The target is a PadR family transcriptional regulator from a Microthrixaceae bacterium, and the sequence shown may be one domain of it: MTQEEPGAPRRGAGRRGPGGHGGGRGGGPRRGGGRGRRGGARRGDARLAALTLLAEEPMHGYQIMNELADRTNGVWQPSPGSIYPILQQLTDEGLVACEKSEGRKVFSLTSDGEQAVAELQSDTPVWEQFIGTGDRVDLRTEVGSLAAAAKQVGMIGTTEQAAKAAEVIVEARKRLYQLLAE
The starting binder is a minibinder of 74 residues: SNLSEEEKEEILEIFRDLGKKYGREGLLLYLKNPNPRRFFKNLAAMAILDAGIPFTEEEFEREFDRFVRELRAQ

This is the structural model for those sequences.
């Protein structure tokens, strides 16, 4: 335990907490479109986002990062360097608690954190400011329709039809990843 | 810093866990583009912090390169 001294992160100057390193260097990516008119995500936005997500359920730090990217279709992709210090600050303030689950920290709201979220006067999650501002195609509807079609084939199709449907889906997945390699 | 062998193996397992949903071939394609690669690396770095493993940028890059080599060798 002495090699991983609490509050002495090897990568961050003056930062404290168990394993409090930022793995990445930058803030989230900035891309064109409507988001540029209001600037990128602010530190206050990340603080509010973390609290709002944890009000839904406890999460690992990486899950918080993943949820923000997912809910904004990739428009907001916070880095460990931006999120981890906020989680530490919220913990130090008594709004968030941290426990280990299966060897990894899980963050959750304390009673004070729940009260802080309840006192927010906006019904709109802070990350929604990023959703309608990009030029990006939102693939969620198409993926949902595909999932519904696959479910129907699995429920009422023959075993052979279900096998063929699986092949279609695997091929689609491979082709989508090939687009990213271009 | 000096990652123990146990910590290095735990880091590799974190990469494997996060990479499972892509499949091997899919992950290799995904990681070719700088933006997806940066996102995967950031997600993994946060997961390593969640595990309480301190690391330097150089240590992270070394273990990531080791993971990619492992993928290619399969």

PadR proteins are regulators that bind DNA. Where does this binder sit on one? Its site is mostly helical. One target region runs from Gly61 and Tyr62 through Met65, Asn66 and Ala69 to Pro80 and Tyr84. A second, near the end of the chain, includes Arg173, Lys174, Tyr177, Gln178 and Leu180. Strand residues Lys100, Arg104, Lys105 and Phe107 add positive charge and an aromatic ring, while Pro6, His60, Gln77, Pro78, Ser79 and Gly103 contribute from loops.

The binder answers with three helices. From helix 1, Asp17 forms a salt bridge with target Arg104, and Leu18 and Tyr22 meet target Tyr62 and Tyr177. From helix 2, Glu25 pairs with target Lys174, while Leu29 and Tyr30 lie against the chain-end region. Helix 3 supplies Phe39, Asn42, Leu43, Met46, Ala47, Leu49 and Asp50. Every structure here is modelled, and every gain, loss or absence of change is a computed estimate, not a measurement. The starting binder is the first template, and each variant is compared with the template of the moment.

Begin at the edge. Binder residue 57 lies in helix 4. What happens with the replacement Glu57Pro?

Prediction: Glu57Pro is computed to be neutral, so the template stays as it is. Glu57 has no steady target contact, and Pro57 comes only marginally near target Glu5. With so little contact before or after, a small effect is unsurprising, although the modelled pose shifts.

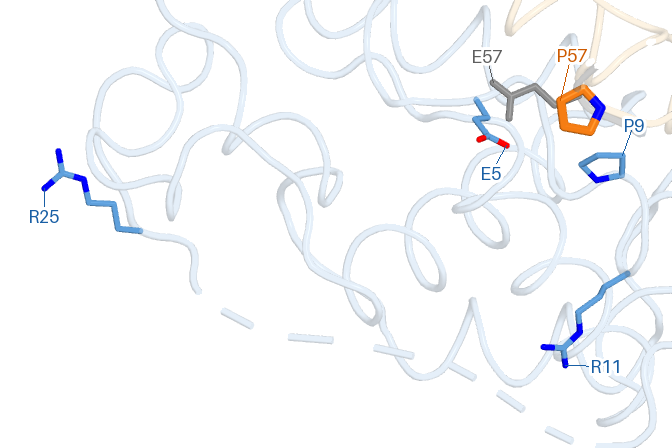
Close-up of Glu57Pro, with the old side chain gray, the new one orange and target residues Glu5, Pro9, Arg11 and Arg25 blue. Each close-up shows one of several predicted models, with close polar atoms joined by dashes; the text follows the consensus of the predictions, so the two can differ.

Would an aromatic ring at the same position find something to hold? Consider Glu57Tyr.

Prediction: again neutral, and the template is kept. Neither Glu57 nor Tyr57 makes a steady contact with the target. A large aromatic side chain probably brings little where it has no settled partner.

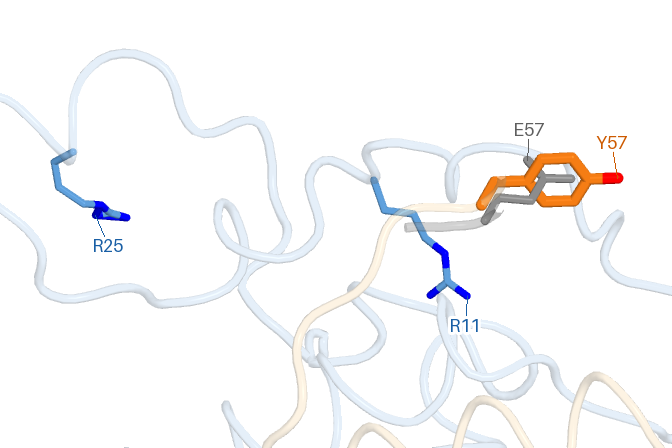
Close-up of Glu57Tyr, with target residues Arg11 and Arg25.

Move to the loop after helix 3. What does a positive charge do there, in Pro54Lys?

Prediction: this replacement, too, is computed to be neutral, and the template does not change. Pro54 has no steady target contact, and Lys54 only grazes target Pro6. Elsewhere, binder Asn33 gains a packing contact with target Leu180. That gain comes with no clear change in rank, so it should not be read as a benefit in itself.

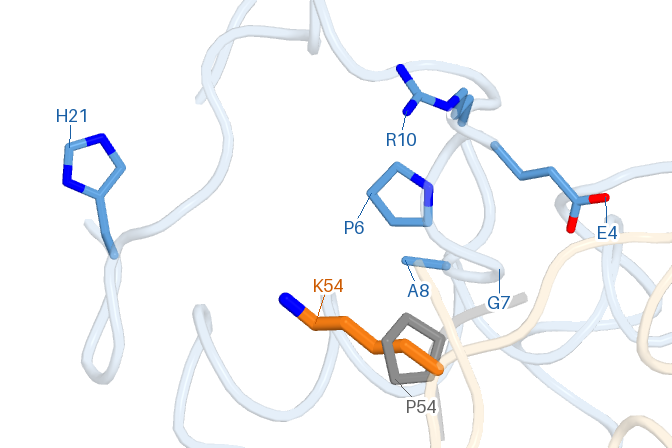
Close-up of Pro54Lys, with target residues Glu4, Pro6, Gly7, Ala8, Arg10 and His21.

Now helix 3, in the middle of the interface. Is a bigger hydrophobic side chain a better one? The variant is Leu43Trp.

Prediction: Leu43Trp is computed to be strongly unfavorable, and the template stays. Leu43 rests against target Tyr62 and Asn66; with Trp43, the modelling settles on no reliable placement of the binder. Tryptophan is much larger than leucine, so lack of room is a plausible reason.

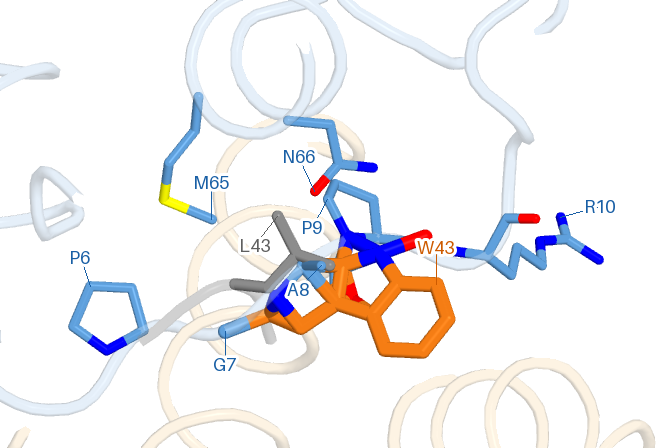
Close-up of Leu43Trp, with target residues Pro6, Gly7, Ala8, Pro9, Arg10, Met65 and Asn66.

Further along the same helix sits Leu49. Can it become a polar, ring-bearing residue, as in Leu49His?

Prediction: strongly unfavorable by computation, so Leu49 remains in the template. Leu49 touches target Tyr84, and the histidine variant has no trustworthy modelled pose. Histidine's polarity may suit this position poorly.

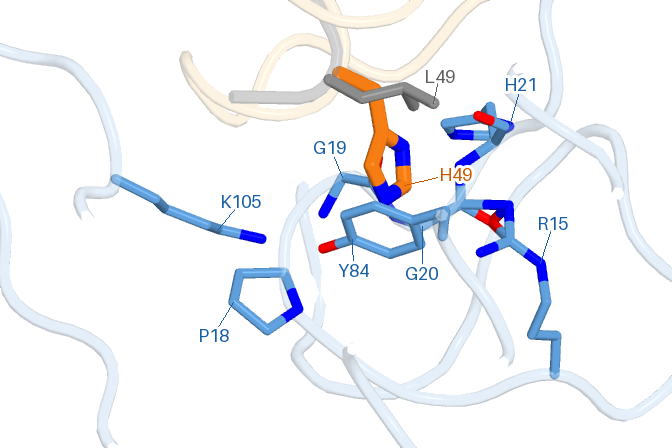
Close-up of Leu49His laid onto the earlier design's pose, with target residues Arg15, Pro18, Gly19, Gly20, His21, Tyr84 and Lys105.

Several arginines lie in the target's early segment. Does a negative charge in the nearby binder loop make use of them? Try Phe55Glu.

Prediction: the replacement is computed to be strongly unfavorable, and the template is unchanged. Phe55 has only a slight contact with target Arg11, and Glu55 leaves the complex without a dependable pose. Opposite charges attract, yet that does not rescue this variant. So slight a contact does not explain so large a loss.

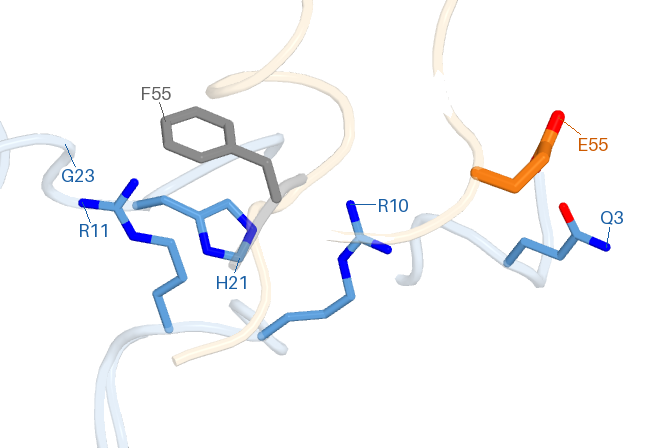
Close-up of Phe55Glu laid onto the earlier design's pose, with target residues Gln3, Arg10, Arg11, His21 and Gly23.

What if an acidic residue in helix 3 becomes purely hydrophobic? The variant is Asp50Val.

Prediction: strongly unfavorable, as computed; the template keeps Asp50. This aspartate lies against target His60 and Gly61, its side chain hydrogen-bonds to the backbone of target Gly61 and Tyr62, and its own backbone pairs with that of target Lys105. No reliable pose remains with Val50. Valine's side chain cannot form hydrogen bonds, which probably matters here.

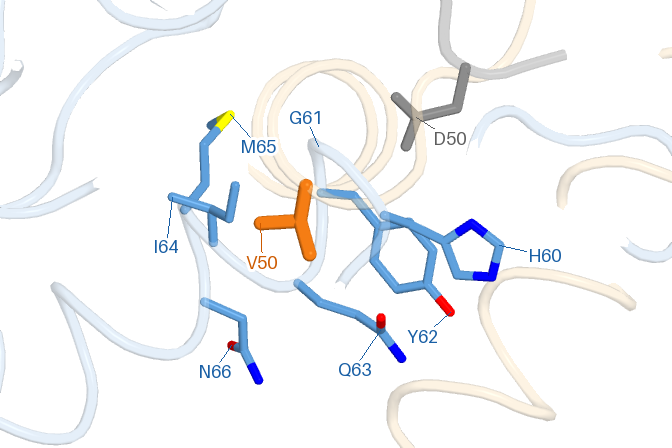
Close-up of Asp50Val laid onto the earlier design's pose, with target residues His60, Gly61, Tyr62, Gln63, Ile64, Met65 and Asn66.

Some replacements look mild on paper. Ile53Val, in the loop, removes one methylene group. How much can that matter?

Prediction: a great deal, since Ile53Val is computed to be strongly unfavorable and is not carried forward. Ile53 has no steady target contact, and the variant yields no pose that can be relied on. The contacts do not explain this result.

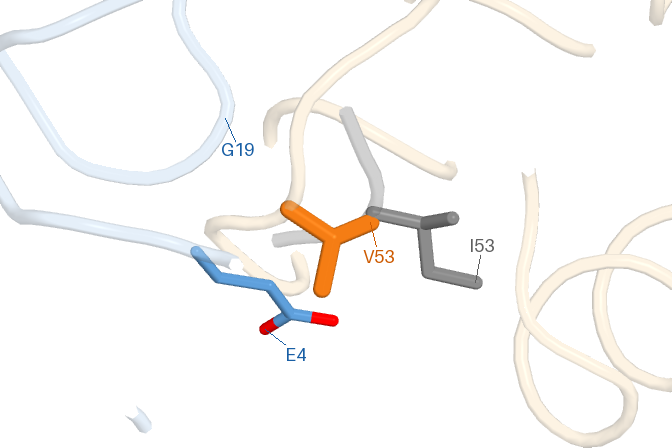
Close-up of Ile53Val laid onto the earlier design's pose, with target residues Glu4 and Gly19.

Helix 2 faces the chain-end region of the target. What does an aromatic residue do there, in Leu29Tyr?

Prediction: Leu29Tyr is computed to be neutral, and the template stays. Leu29 contacts target Tyr177 and Gln178; Tyr29 keeps both and adds target Ala181. Meanwhile, binder Leu49 loses its contact with target Tyr84. The gain and the loss may offset each other.

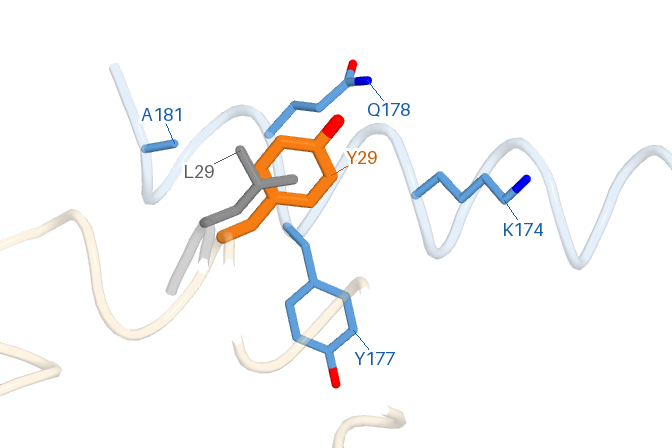
Close-up of Leu29Tyr, with target residues Lys174, Tyr177, Gln178 and Ala181.

Return to position 49. Does a full negative charge do any better than histidine? The variant is Leu49Glu.

Prediction: it too is computed to be strongly unfavorable, leaving the template intact. The contact between Leu49 and target Tyr84 gives way to a complex with no dependable pose. A charged side chain is probably a poor substitute for leucine's hydrophobic one.

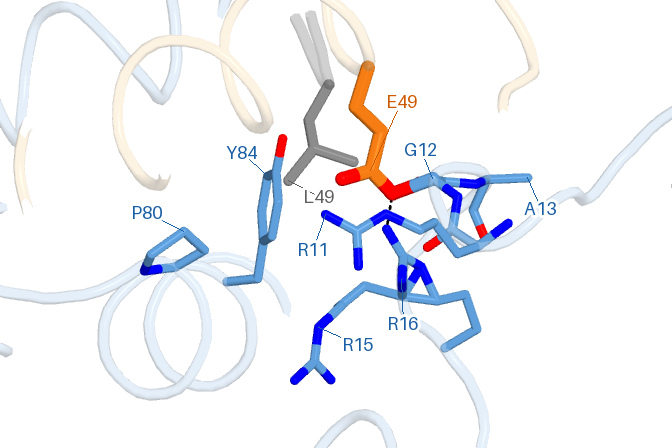
Close-up of Leu49Glu, with target residues Arg11, Gly12, Ala13, Arg15, Arg16, Pro80 and Tyr84.

At the start of helix 3, Arg38 carries a positive charge. What does removing it do, in Arg38Ile?

Prediction: neutral by computation, with no change of template. Neither Arg38 nor Ile38 holds a steady contact with the target, so its charge seems to count for little at the interface. The pose shifts, and binder Asn33 again gains packing against target Leu180, as with Pro54Lys.

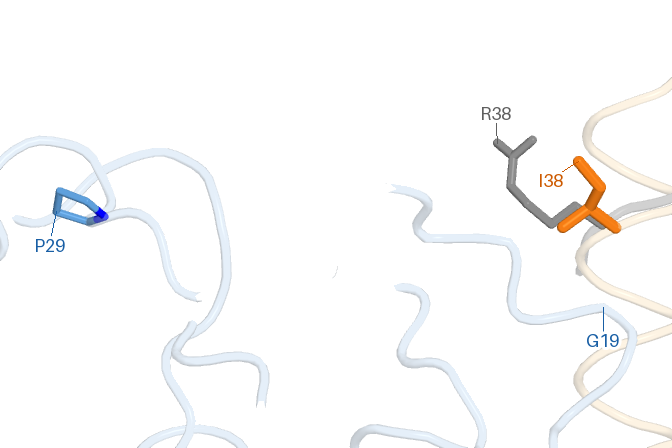
Close-up of Arg38Ile, with target residues Gly19 and Pro29.

Ala51 is a small residue near the positive strands. Is glutamate a natural match for that charge? Consider Ala51Glu.

Prediction: Ala51Glu is computed to be strongly unfavorable, so alanine stays in the template. Ala51 lightly touches target Lys100, Gly103 and Arg104, and the glutamate variant has no reliable pose. The charges are complementary, but the extra size may be too much for this spot.

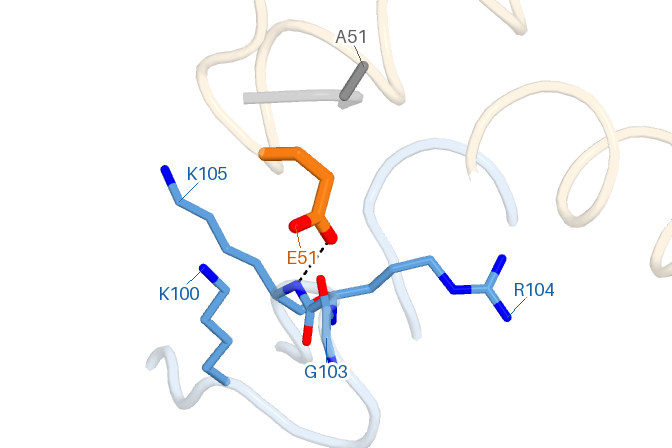
Close-up of Ala51Glu, with target residues Lys100, Gly103, Arg104 and Lys105.

One more question for position 49: can a tyrosine there partner target Tyr84, ring to ring? This is Leu49Tyr.

Prediction: the computation again comes out strongly unfavorable, and Leu49 is retained. Its contact with target Tyr84 is replaced by a model without a trustworthy pose. Histidine, glutamate and tyrosine differ in size and charge, but each brings a polar group that leucine lacks, which may be the common difficulty.

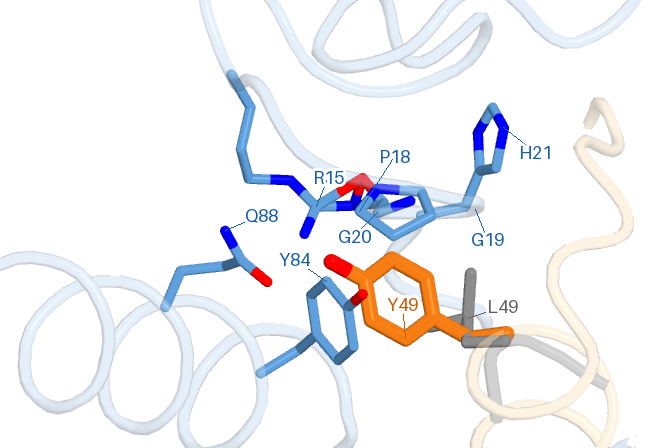
Close-up of Leu49Tyr laid onto the earlier design's pose, with target residues Arg15, Pro18, Gly19, Gly20, His21, Tyr84 and Gln88.

Now take away a side chain in the middle of helix 3. What becomes of the interface with Met46Gly?

Prediction: Met46Gly is computed to be favorable, and it becomes the new template. Met46 packs against target Gly61, Tyr62, Met65, Pro80 and Tyr84, all of which the replacement gives up. In return, the backbone of Gly46 hydrogen-bonds to target Tyr84, and binder Asp50 gains both packing and a hydrogen bond with that same tyrosine. Asn33 also gains packing against target Leu180. Glycine's small size probably makes room for the new arrangement around Tyr84.

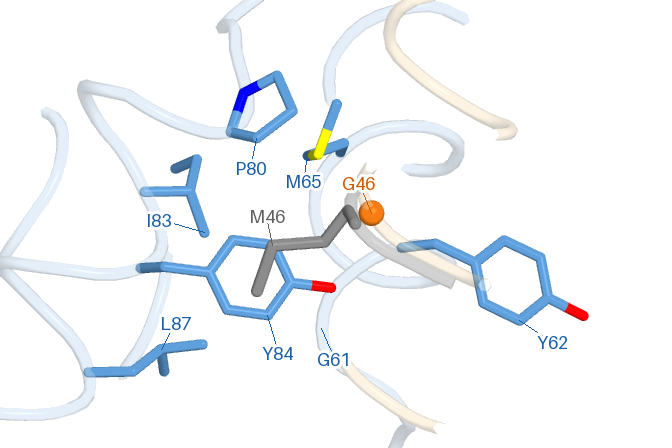
Close-up of Met46Gly, with target residues Gly61, Tyr62, Met65, Pro80, Ile83, Tyr84 and Leu87.

With Gly46 in place, turn to position 39, near the start of helix 3. What does a larger aromatic side chain do in Phe39Trp?

Prediction: this replacement is computed to be favorable, and it joins Met46Gly in the template. Phe39 contacts target Ala69 and Gln77. Trp39 keeps both and adds target Pro6, Met65 and Pro78. Its larger aromatic surface likely accounts for the wider contact.

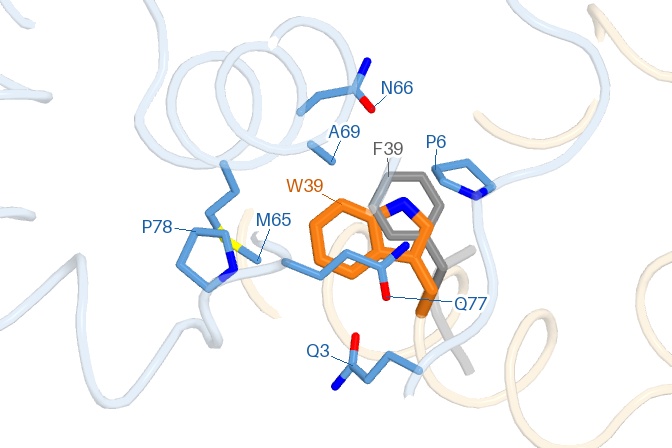
Close-up of Phe39Trp, with target residues Gln3, Pro6, Met65, Asn66, Ala69, Gln77 and Pro78.

Does position 39 need an aromatic ring, or will any hydrophobic side chain serve? Test the new template with Trp39Leu.

Prediction: Trp39Leu is computed to be strongly unfavorable, and the template keeps Trp39. Of the tryptophan's contacts with target Pro6, Met65, Ala69, Gln77 and Pro78, leucine retains only a faint touch on Gln77. Leucine is smaller and has no ring, so it probably cannot cover the same surface.

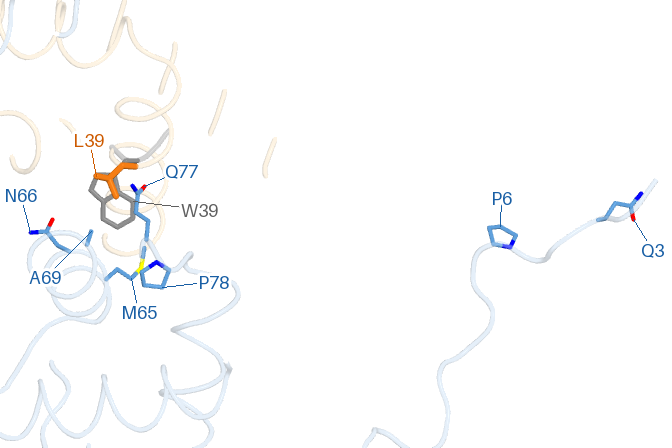
Close-up of Trp39Leu, with target residues Gln3, Pro6, Met65, Asn66, Ala69, Gln77 and Pro78.

The best design overall is therefore the starting binder with Met46Gly and Phe39Trp, computed to be strongly favorable against the start, with a confidently modelled interface: SNLSEEEKEEILEIFRDLGKKYGREGLLLYLKNPNPRRWFKNLAAGAILDAGIPFTEEEFEREFDRFVRELRAQ

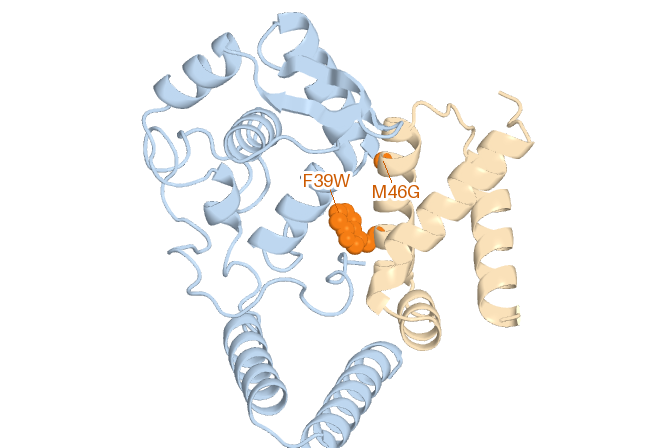
The whole final complex, target pale blue and binder pale orange, with the side chains that differ from the start shown as orange spheres.

So what does this target want from a binder? The predictions favor a third helix that carries most of the interface. At position 39 they favor a broad aromatic side chain, tryptophan over phenylalanine and, by a wide margin, over leucine, to cover target Pro6, Met65, Ala69, Gln77 and Pro78. At position 46 they favor glycine over methionine, with the backbone meeting target Tyr84. Position 50 calls for aspartate, whose side chain can hydrogen-bond to the backbone of target Gly61 and Tyr62.

Between these, leucine is preferred at 43 and 49, and a small alanine at 51. What should be avoided? Tryptophan at 43, the polar or charged replacements tried at 49, valine at 50 and glutamate at 51. Phe55 and Ile53 are also best left alone, though their target contacts do not show why. Positions 29, 38, 54 and 57 tolerate the replacements tried, but none of those improves the prediction.

Two habits of thought deserve caution. Opposite charge alone is not enough, as Phe55Glu and Ala51Glu suggest. Nor is a longer list of contacts always better, since Met46Gly gives up many and still ranks higher. Whether any of these designs really binds remains unknown.